# Substitutions in a nanobody against an ArsR-type domain

The starting design is a 122-residue nanobody with no reliably modelled position on its target, an HTH arsR-type domain-containing protein from Micromonosporaceae. All structures here are computed, so read every effect on binding as a prediction, not a measurement.

Target sequence: MHERPSGTPPAAETTFALAGAFRALGDPVRLRLLSMIAGAPGGEICVCDLTPAFDLSGPTISHHLRTLREAGLVEAERRASWVYYRPRPEALHRLAEFLQAAEDATSATVH

Starting nanobody: QVQLQESGGGLVQAGGSLRLSCAAAGRSISGYSVGWFRQAPGKEREFVGTMIVLFGIKYYADSVKGRFIISRDNAKNTVYLQMNSLKPEDTAVYYCAARRFLGVPRGAYDYWGQGTQVTVSS

Folding the sequences together gives this model.
């Protein structure tokens, strides 16, 4: 958890978290991984189904998944010998809100 | 925002093929996941498949895997459903639907087409 214990995040902490999330997505493999995880019809997807979609080693995929998880964009759950990933909807919503605000500001300047 | 319209439905014999189109207007389809759904008389609407358009990532219901193929033509702002090896149980009204990939909470598709009838005769 990156968040401070204070309960009321300062503006600098919000900027830090957003920048961390965008840094994690600044990679073609991680963009595709997030897309697969967020788009999975059942709301989750097994690492066993993620790995074959890439021409990369298992450890390389695991490193990318860890980067996404540490950035707070996805979460993992181990079920016996299988690991499942799901998106963190609140984190994705925060990114979407930031981008939407920028888009809205561009539209408002026309008026 | 985005408006969707299906076309390409019709009557076909078992074993035949049809291609459905989902044409979008108002917004580029690239920002959306586009799904295909179907509803037979007296049954609940069922998921057929979806595409995350920007990345071309596809998911299919087990009942259609290997027979149906989702594709896109970004220049025409259109997603297709190629239906092969059709069976009488594929008879239904087919709908395309869209949701923003990252712009809204996960869940329901917010934008729906009017539907197109597919009838597969034995």
């Amino acid at each position: 958890m990156h968040e401070r214990p204070s309960g009321t995040p300062p503006a600098a902490e919000t900027t830090f978290a957003l920048a961390g999330a965008f840094r994690a997505l600044g990679d073609p493999v991680r963009l595709r991984l997030l897309s697969m995880i967020a788009g999975a019809p059942g709301g989750e997807i097994c690492v066993c189904d993620l790995t074959p979609a890439f021409d990369l080693s298992g450890p390389t995929i695991s490193h990318h998944l860890r980067t996404l998880r540490e950035a707070g964009l996805v979460e993992a759950e181990r079920r016996a010998s299988w690991v499942y990933y799901r998106p963190r909807p609140e984190a994705l919503h925060r990114l979407a809100e930031f981008l939407q605000a920028a888009e809205d500001a561009t539209s408002a300047t026309v008026h | 925002q985005v408006q969707l319209q299906e076309s390409g439905g019709g009557l076909v014999q078992a074993g035949g093929s049809l291609r459905l189109s989902c044409a979008a207007a108002g917004r580029s389809i690239s920002g959306y996941s586009v799904g295909w759904f179907r509803q037979a008389p007296g049954k609940e609407r069922e998921f057929v498949g979806t595409m995350i358009v920007l990345f071309g990532i596809k998911y299919y219901a087990d009942s259609v895997k290997g027979r149906f193929i989702i594709s896109r033509d970004n220049a025409k702002n259109t997603v297709y459903l190629q239906m092969n090896s059709l069976k009488p149980e594929d008879t239904a009204v087919y709908y395309c639907a869209a949701r923003r990939f990252l712009g809204v909470p996960r869940g329901a598709y917010d934008y729906w087409g009017q539907g197109t009838q597919v009838t597969v005769s034995s």

Residues are numbered sequentially along each chain, without an antibody numbering scheme. Every substitution is in the nanobody, whose binding loops are CDR1, CDR2 and CDR3. Each variant is made from the baseline, the best design so far, and compared with it.

## Serine 33 to isoleucine

Problem: What happens when serine 33 in CDR1 changes to isoleucine?

Solution: The variant is a better predicted binder and becomes the baseline. The nanobody now takes a defined position, with Ile33 brushing the target's Ala38 and Gly39. A nonpolar side chain may suit these small helix residues, though such light contact hardly explains the whole gain.

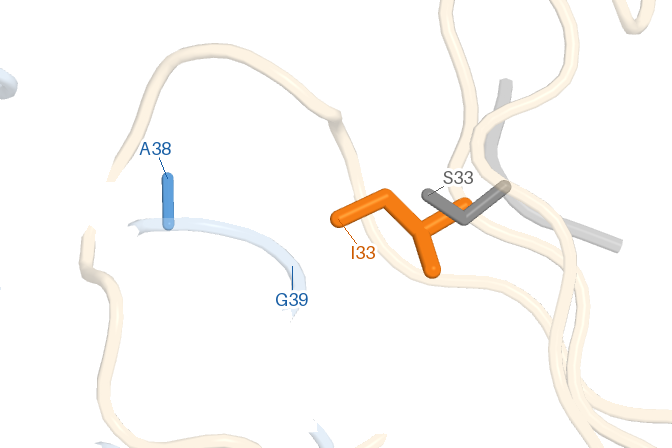
Serine 33 to isoleucine beside the target's Ala38 and Gly39, with the old side chain gray, the new one orange and target residues blue. In every panel, a dashed line is a polar contact in that particular model; the discussion ignores those that don't recur across predictions.

## Glycine 103 to methionine

Problem: Does changing glycine 103 in CDR3 to methionine help?

Solution: The prediction is essentially level, so glycine stays. Gly103 grazes the target's Pro89, Leu92, His93 and Ala96, whereas Met103 makes no lasting contact. Adding a hydrophobic side chain near a helix does not guarantee packing against it.

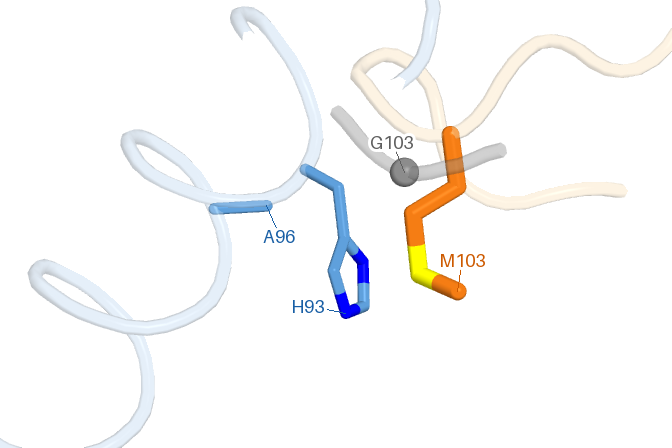
Glycine 103 to methionine, with the target's His93 and Ala96.

## Tyrosine 59 to tryptophan

Problem: How does tyrosine 59 to tryptophan, in CDR2, fare?

Solution: Predicted binding is about the same, and tyrosine is kept. Tyr59 hydrogen-bonds to the backbone of the target's Met36 and packs against Met36, Gly39, Ala40, Pro41 and Ile45. Trp59 gives up the hydrogen bond and Ile45 but covers the rest, while the nanobody's Ile57 loses its packing on the target's Ser35. A broad ring over this mostly nonpolar patch seems to matter more than the hydrogen bond.

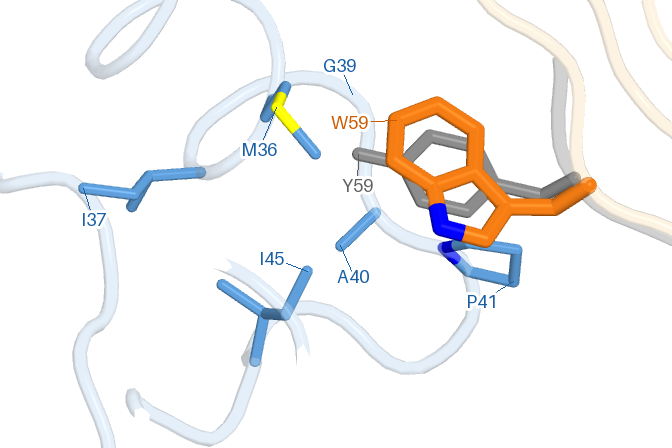
Tyrosine 59 to tryptophan, with the target's Met36, Gly39, Ala40, Pro41 and Ile45.

## Tyrosine 59 to proline

Problem: What follows from changing tyrosine 59 to proline?

Solution: This variant comes out far behind in the prediction and is discarded. Tyrosine's packing and hydrogen bond give way to a complex with no dependable arrangement. Proline is probably too short to cover the target's patch from Met36 to Pro41, and it may also distort the nanobody's backbone.

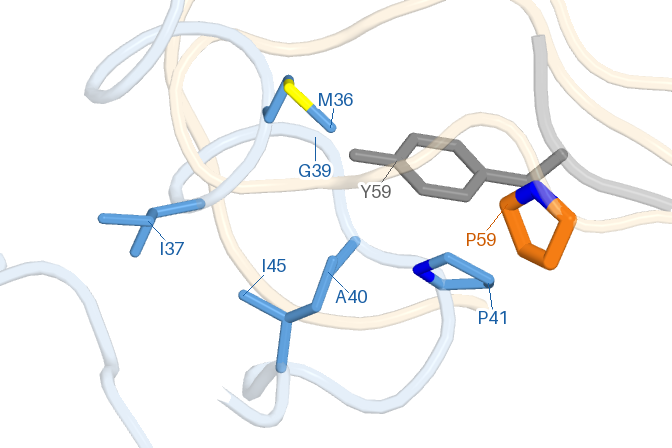
Tyrosine 59 to proline, laid onto the earlier design's pose, with the target's Met36, Gly39, Pro41 and Ile45.

## Tyrosine 59 to methionine

Problem: And if tyrosine 59 changes to methionine?

Solution: The nanobody is expected to be a much weaker binder, so Tyr59 remains. The model cannot place the variant with confidence. Methionine is long and hydrophobic, but its flexible chain presumably cannot supply the flat face that tyrosine and tryptophan lay on the target.

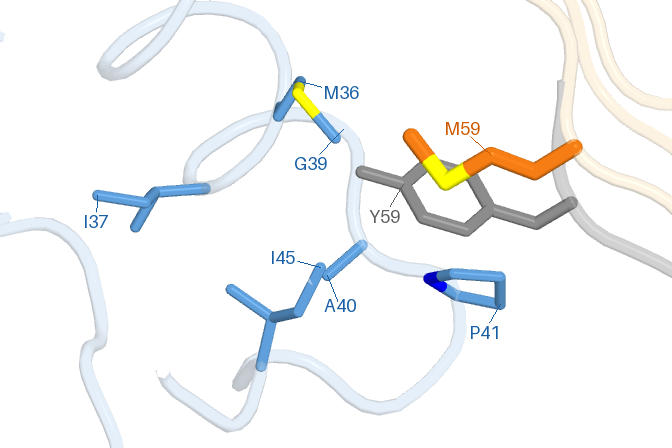
Tyrosine 59 to methionine, with the target's Met36, Gly39, Pro41 and Ile45.

## Arginine 99 to lysine

Problem: What does arginine 99 to lysine do in CDR3?

Solution: It roughly ties in the prediction, and arginine stays. Arg99 hydrogen-bonds to the backbone of the target's Ala38, near a helix end, while Lys99 holds no steady contact. Meanwhile the nanobody's Arg100 gains a hydrogen bond to the target's Gln100. That bond may compensate, or the retained positive charge may be enough.

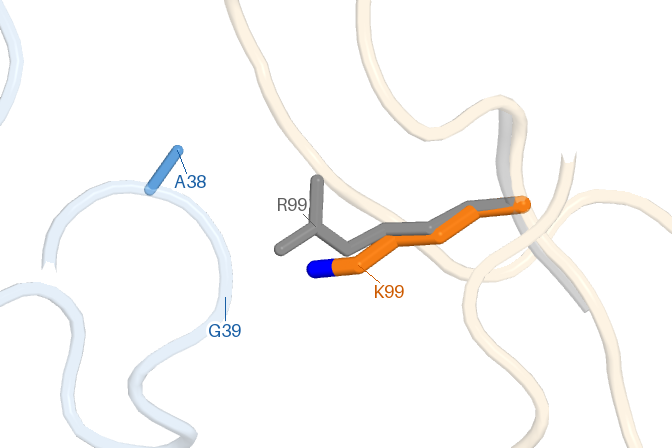
Arginine 99 to lysine, with the target's Ala38 and Gly39.

## Phenylalanine 55 to tyrosine, tyrosine 59 to glutamate, proline 105 to isoleucine

Problem: What comes of combining phenylalanine 55 to tyrosine and tyrosine 59 to glutamate in CDR2 with proline 105 to isoleucine in CDR3?

Solution: The result is a far poorer predicted binder, and none of the three is kept. In the baseline, Phe55 rests on the target's Ser35, Tyr59 on the Met36 patch and Pro105 on Pro89. The variant has no settled position. Trading the ring at 59 for a charge is a plausible cause, but the three effects cannot be separated.

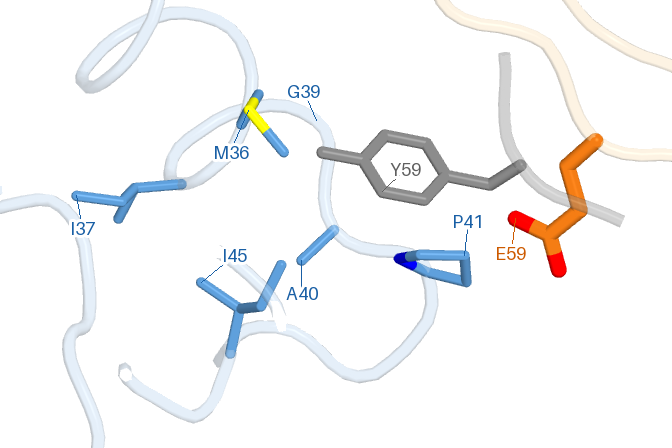
Tyrosine 59 to glutamate, with the target's Met36, Gly39, Pro41 and Ile45.

## Arginine 99 to leucine

Problem: How does the design respond to arginine 99 to leucine?

Solution: It falls behind in the prediction, so Arg99 is retained. Leucine's side chain cannot hydrogen-bond to the target's Ala38 backbone, and the binding position becomes uncertain. Since lysine also lacks that bond yet holds level, the missing charge or reach is the likelier cause.

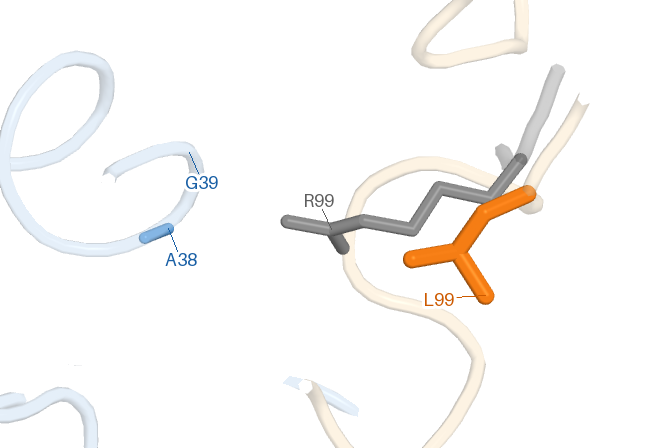
Arginine 99 to leucine, with the target's Ala38 and Gly39.

## Arginine 27 to lysine

Problem: Does arginine 27 to lysine in CDR1 make a difference?

Solution: Expected binding hardly moves, and the baseline stands. Neither side chain keeps in contact with the target, and both are positive, so the interface probably sees little change.

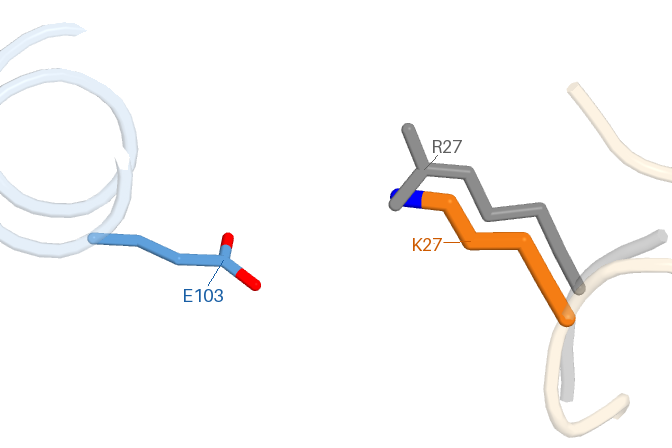
Arginine 27 to lysine, with the target's Glu103.

## Tyrosine 59 to leucine

Problem: What is the effect of tyrosine 59 to leucine?

Solution: Leucine makes a much poorer predicted binder and is dropped. Without tyrosine's contacts around the target's Met36, no reliable placement emerges. Leucine is nonpolar but branched and shorter, which strengthens the inference that this patch favors an aromatic ring over hydrophobicity alone.

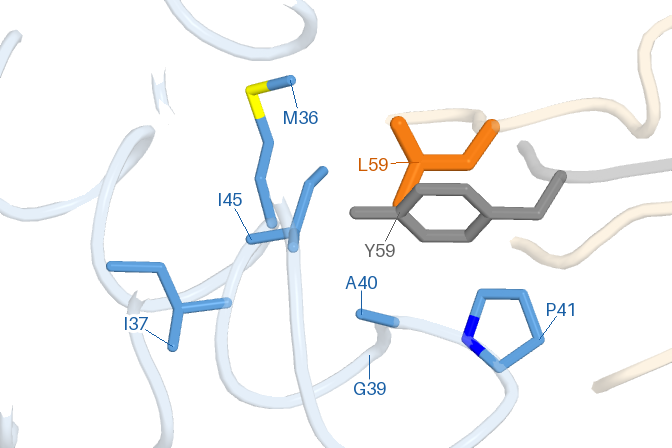
Tyrosine 59 to leucine, with the target's Met36, Gly39, Pro41 and Ile45.

## Isoleucine 52 to valine

Problem: What happens when isoleucine 52 in CDR2 changes to valine?

Solution: The variant comes out far ahead in the prediction, and Val52 joins Ile33 in the baseline. Ile52 packs against the target's Ser35 and Gly39, while Val52, one carbon smaller, only skims them. Lighter contact does not itself explain the gain. Perhaps the smaller side chain lets its neighbors sit more comfortably on the helix.

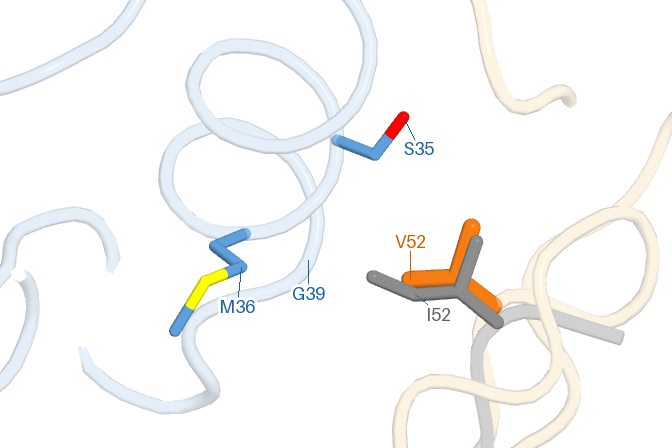
Isoleucine 52 to valine, with the target's Ser35, Met36 and Gly39.

## Arginine 99 to asparagine

Problem: How does arginine 99 to asparagine compare?

Solution: A weaker binder is expected, and arginine stays. Asn99 loses the bond to the target's Ala38 and finds no stable substitute, although the nanobody's Thr50 gains packing on the target's Pro41. Asparagine is polar but short and neutral, so polarity alone appears insufficient here.

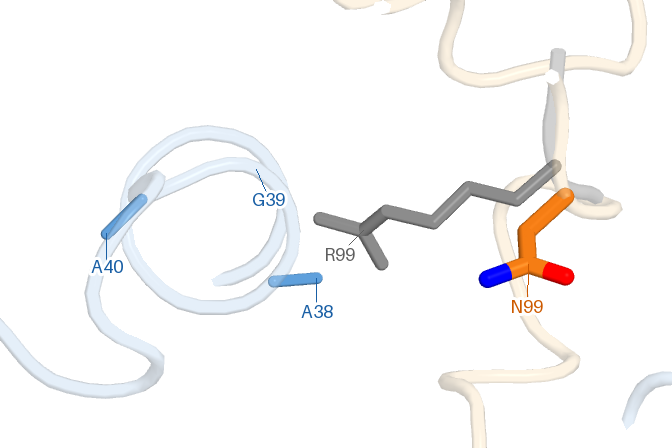
Arginine 99 to asparagine, with the target's Ala38, Gly39 and Ala40.

## Arginine 106 to tyrosine

Problem: What does arginine 106 to tyrosine in CDR3 bring?

Solution: The two designs are about even in the prediction, so Arg106 is kept. It packs on the target's Gly43 but lies near the target's Arg86, a like charge. Tyr106 has only slight contact with Pro89. Relief from repulsion may offset the lost packing.

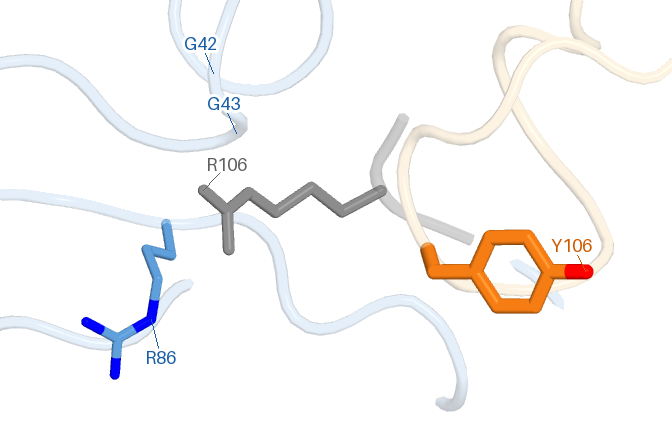
Arginine 106 to tyrosine, with the target's Gly42, Gly43 and Arg86.

## Valine 52 to histidine, arginine 100 to tryptophan, glycine 103 to isoleucine

Problem: How do valine 52 to histidine in CDR2, and arginine 100 to tryptophan and glycine 103 to isoleucine in CDR3, fare together?

Solution: They land far behind in the prediction, and all are discarded. In the baseline, Val52 lightly meets the target's Ser35 and Gly39, Gly103 skims Pro89, Leu92 and His93, and Arg100 has no persistent contact. The variant cannot be placed reliably. All three replacements add bulk and could crowd the interface, but none can be singled out.

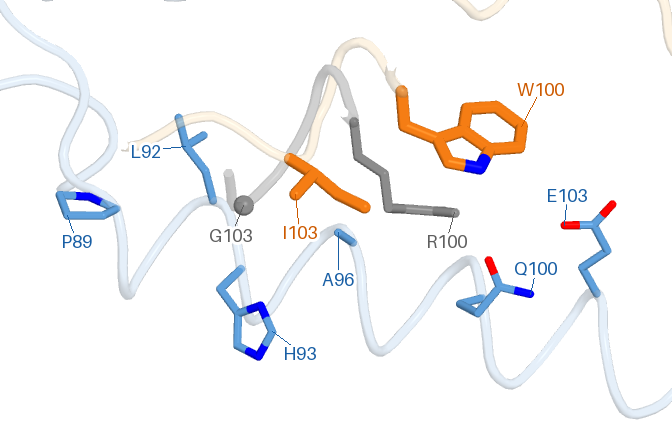
Glycine 103 to isoleucine and arginine 100 to tryptophan, with the target's Pro89, Leu92, His93, Ala96, Gln100 and Glu103.

## Phenylalanine 55 to leucine, glycine 56 to glutamate, proline 105 to asparagine

Problem: What results from phenylalanine 55 to leucine and glycine 56 to glutamate in CDR2, with proline 105 to asparagine in CDR3?

Solution: This is expected to be a stronger binder, and all three enter the baseline. Where Phe55 packs on the target's Ser35, Leu55 brushes Leu31, Arg32 and Ser35. Position 56 makes no steady contact either way. Asn105 just reaches the target's Pro89, while Pro105 has no lasting contact in the preceding baseline.

Elsewhere, the nanobody's Val52 now packs on the target's Ser35, Val104 packs on His93, and Arg106 forms a salt bridge with Glu75. The loops may be settling into a better fit, though the credit belongs to the set.

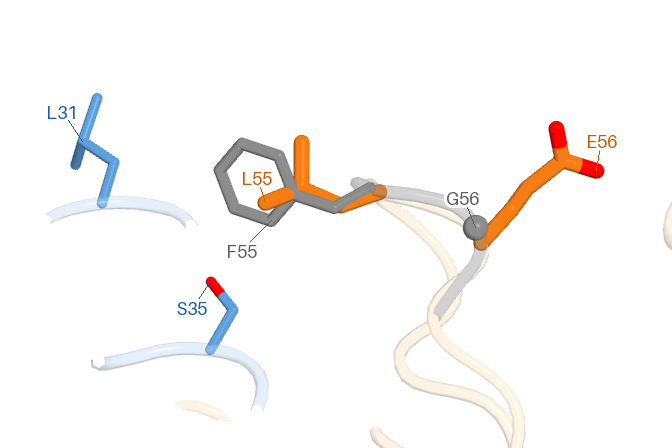
Phenylalanine 55 to leucine and glycine 56 to glutamate, with the target's Leu31 and Ser35.

## Isoleucine 33 to lysine, phenylalanine 101 to serine, glycine 103 to tyrosine

Problem: What if isoleucine 33 to lysine in CDR1 accompanies phenylalanine 101 to serine and glycine 103 to tyrosine in CDR3?

Solution: The combination is a poorer predicted binder and is set aside. Lys33 packs on the target's Gly39 and hydrogen-bonds to its backbone, and Tyr103 packs on His93 and Ala96, both replacing light contacts. However, Phe101 packs on the target's Ser35 and Ala38, whereas Ser101 only grazes Ala38.

The nanobody also gains hydrogen bonds from Leu55's backbone to the target's Arg32 and from Arg100 to Gln100. Its Val104 shifts from the target's His93 to Ala38, Val52 loses its packing on Ser35, and Leu102 leaves Leu92. Lost nonpolar packing may outweigh the new bonds, but no single substitution can be blamed.

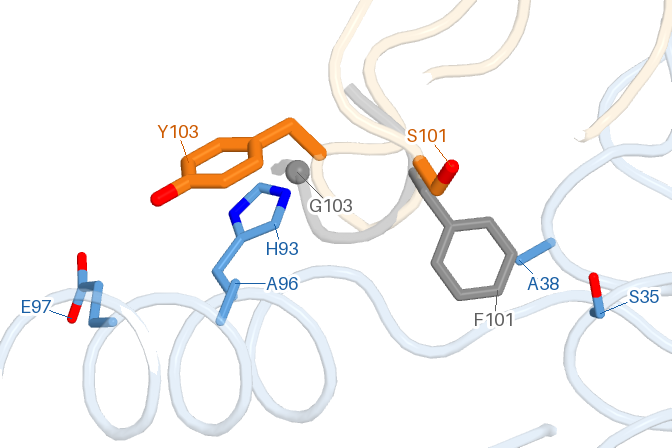
Glycine 103 to tyrosine and phenylalanine 101 to serine, with the target's Ser35, Ala38, His93 and Ala96.

## Isoleucine 57 to tyrosine

Problem: How does isoleucine 57 to tyrosine in CDR2 turn out?

Solution: A far weaker binder is expected, so Ile57 stays. Isoleucine packs against the target's Arg32, Ser35 and Met36, while tyrosine retains only Met36. The compact branched chain probably fits between these helix residues in a way the long, rigid ring cannot.

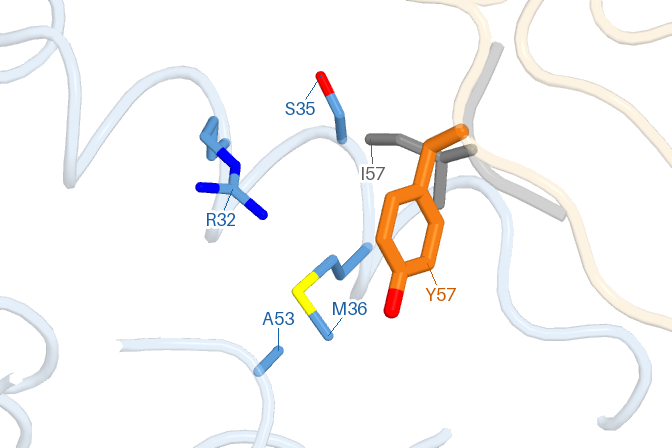
Isoleucine 57 to tyrosine, with the target's Arg32, Ser35 and Met36.

## Arginine 99 to leucine in the current baseline

Problem: What does arginine 99 to leucine do now that the baseline has changed?

Solution: Once more it comes out behind in the prediction and is not kept. The bond to the target's Ala38 disappears, and Leu99 makes no stable contact. The nanobody's Arg106 also moves away from both the target's Glu75 and Arg86. This fits a preference for a long, positive side chain at 99, which may help position CDR3.

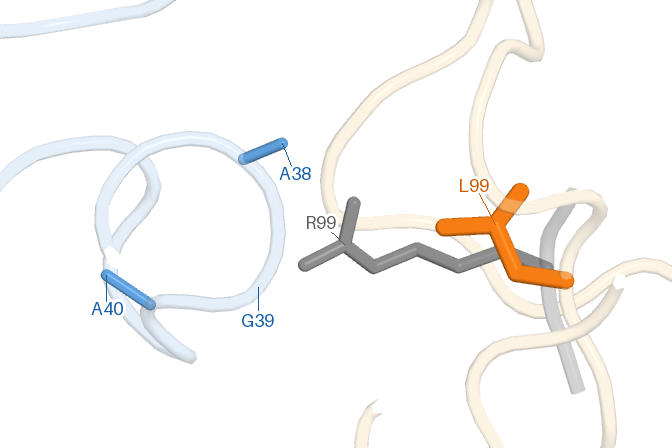
Arginine 99 to leucine, with the target's Ala38, Gly39 and Ala40.

## Valine 104 to isoleucine

Problem: Does valine 104 to isoleucine in CDR3 change anything?

Solution: Predicted binding is much the same, and valine stays. Both side chains pack on the target's His93. The nanobody's Arg106 loses its salt bridge to the target's Glu75 but also escapes Arg86, so the two charge effects may cancel.

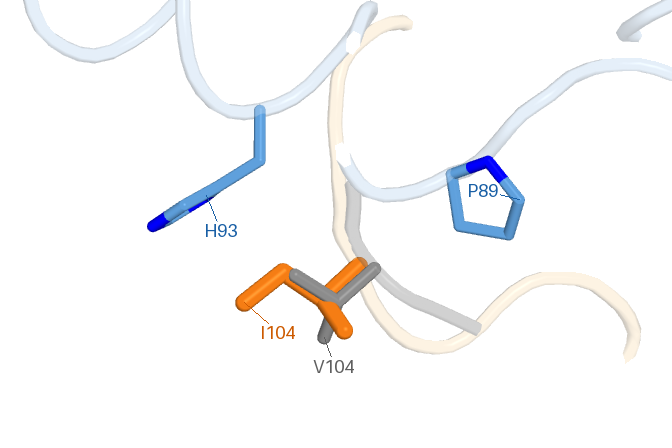
Valine 104 to isoleucine, with the target's Pro89 and His93.

## The resulting design

The best design carries serine 33 to isoleucine, isoleucine 52 to valine, phenylalanine 55 to leucine, glycine 56 to glutamate and proline 105 to asparagine. It is a far better predicted binder than the start, with moderate confidence in its modelled interface.

Final nanobody: QVQLQESGGGLVQAGGSLRLSCAAAGRSISGYIVGWFRQAPGKEREFVGTMVVLLEIKYYADSVKGRFIISRDNAKNTVYLQMNSLKPEDTAVYYCAARRFLGVNRGAYDYWGQGTQVTVSS

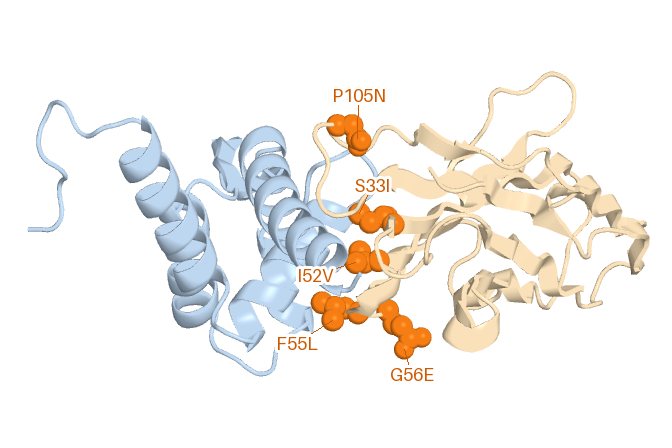
The whole final complex, with the target pale blue, the nanobody pale orange and side chains that differ from the start as orange spheres.

## What this target wants from a binder

The predictions favor close, largely nonpolar packing on the target's helix from Arg32 to Gly39 and the loop after it. On the nanobody, that means an aromatic ring at 59, compact isoleucine at 57, valine at 52 and isoleucine rather than serine at 33. Phe101 covers the target's Ser35 and Ala38, and the framework's Phe47 rests on Pro41, though neither is tested alone. Position 99 favors a long, positive side chain near the target's Ala38.

CDR3 also engages a second helix, with Leu102 on the target's Leu92 and Ala96, and valine or isoleucine at 104 on His93. The nanobody's Arg106 pairs with the target's Glu75, hydrogen-bonds to the Pro87 backbone and packs on Pro89, but it sits near Arg86, and its salt bridge appears dispensable. Leu55, Glu56 and Asn105 are favored as a group.

The predictions argue against nonaromatic residues at 59, tyrosine at 57, shorter neutral residues at 99, and added bulk at 52, 100 and 103 together.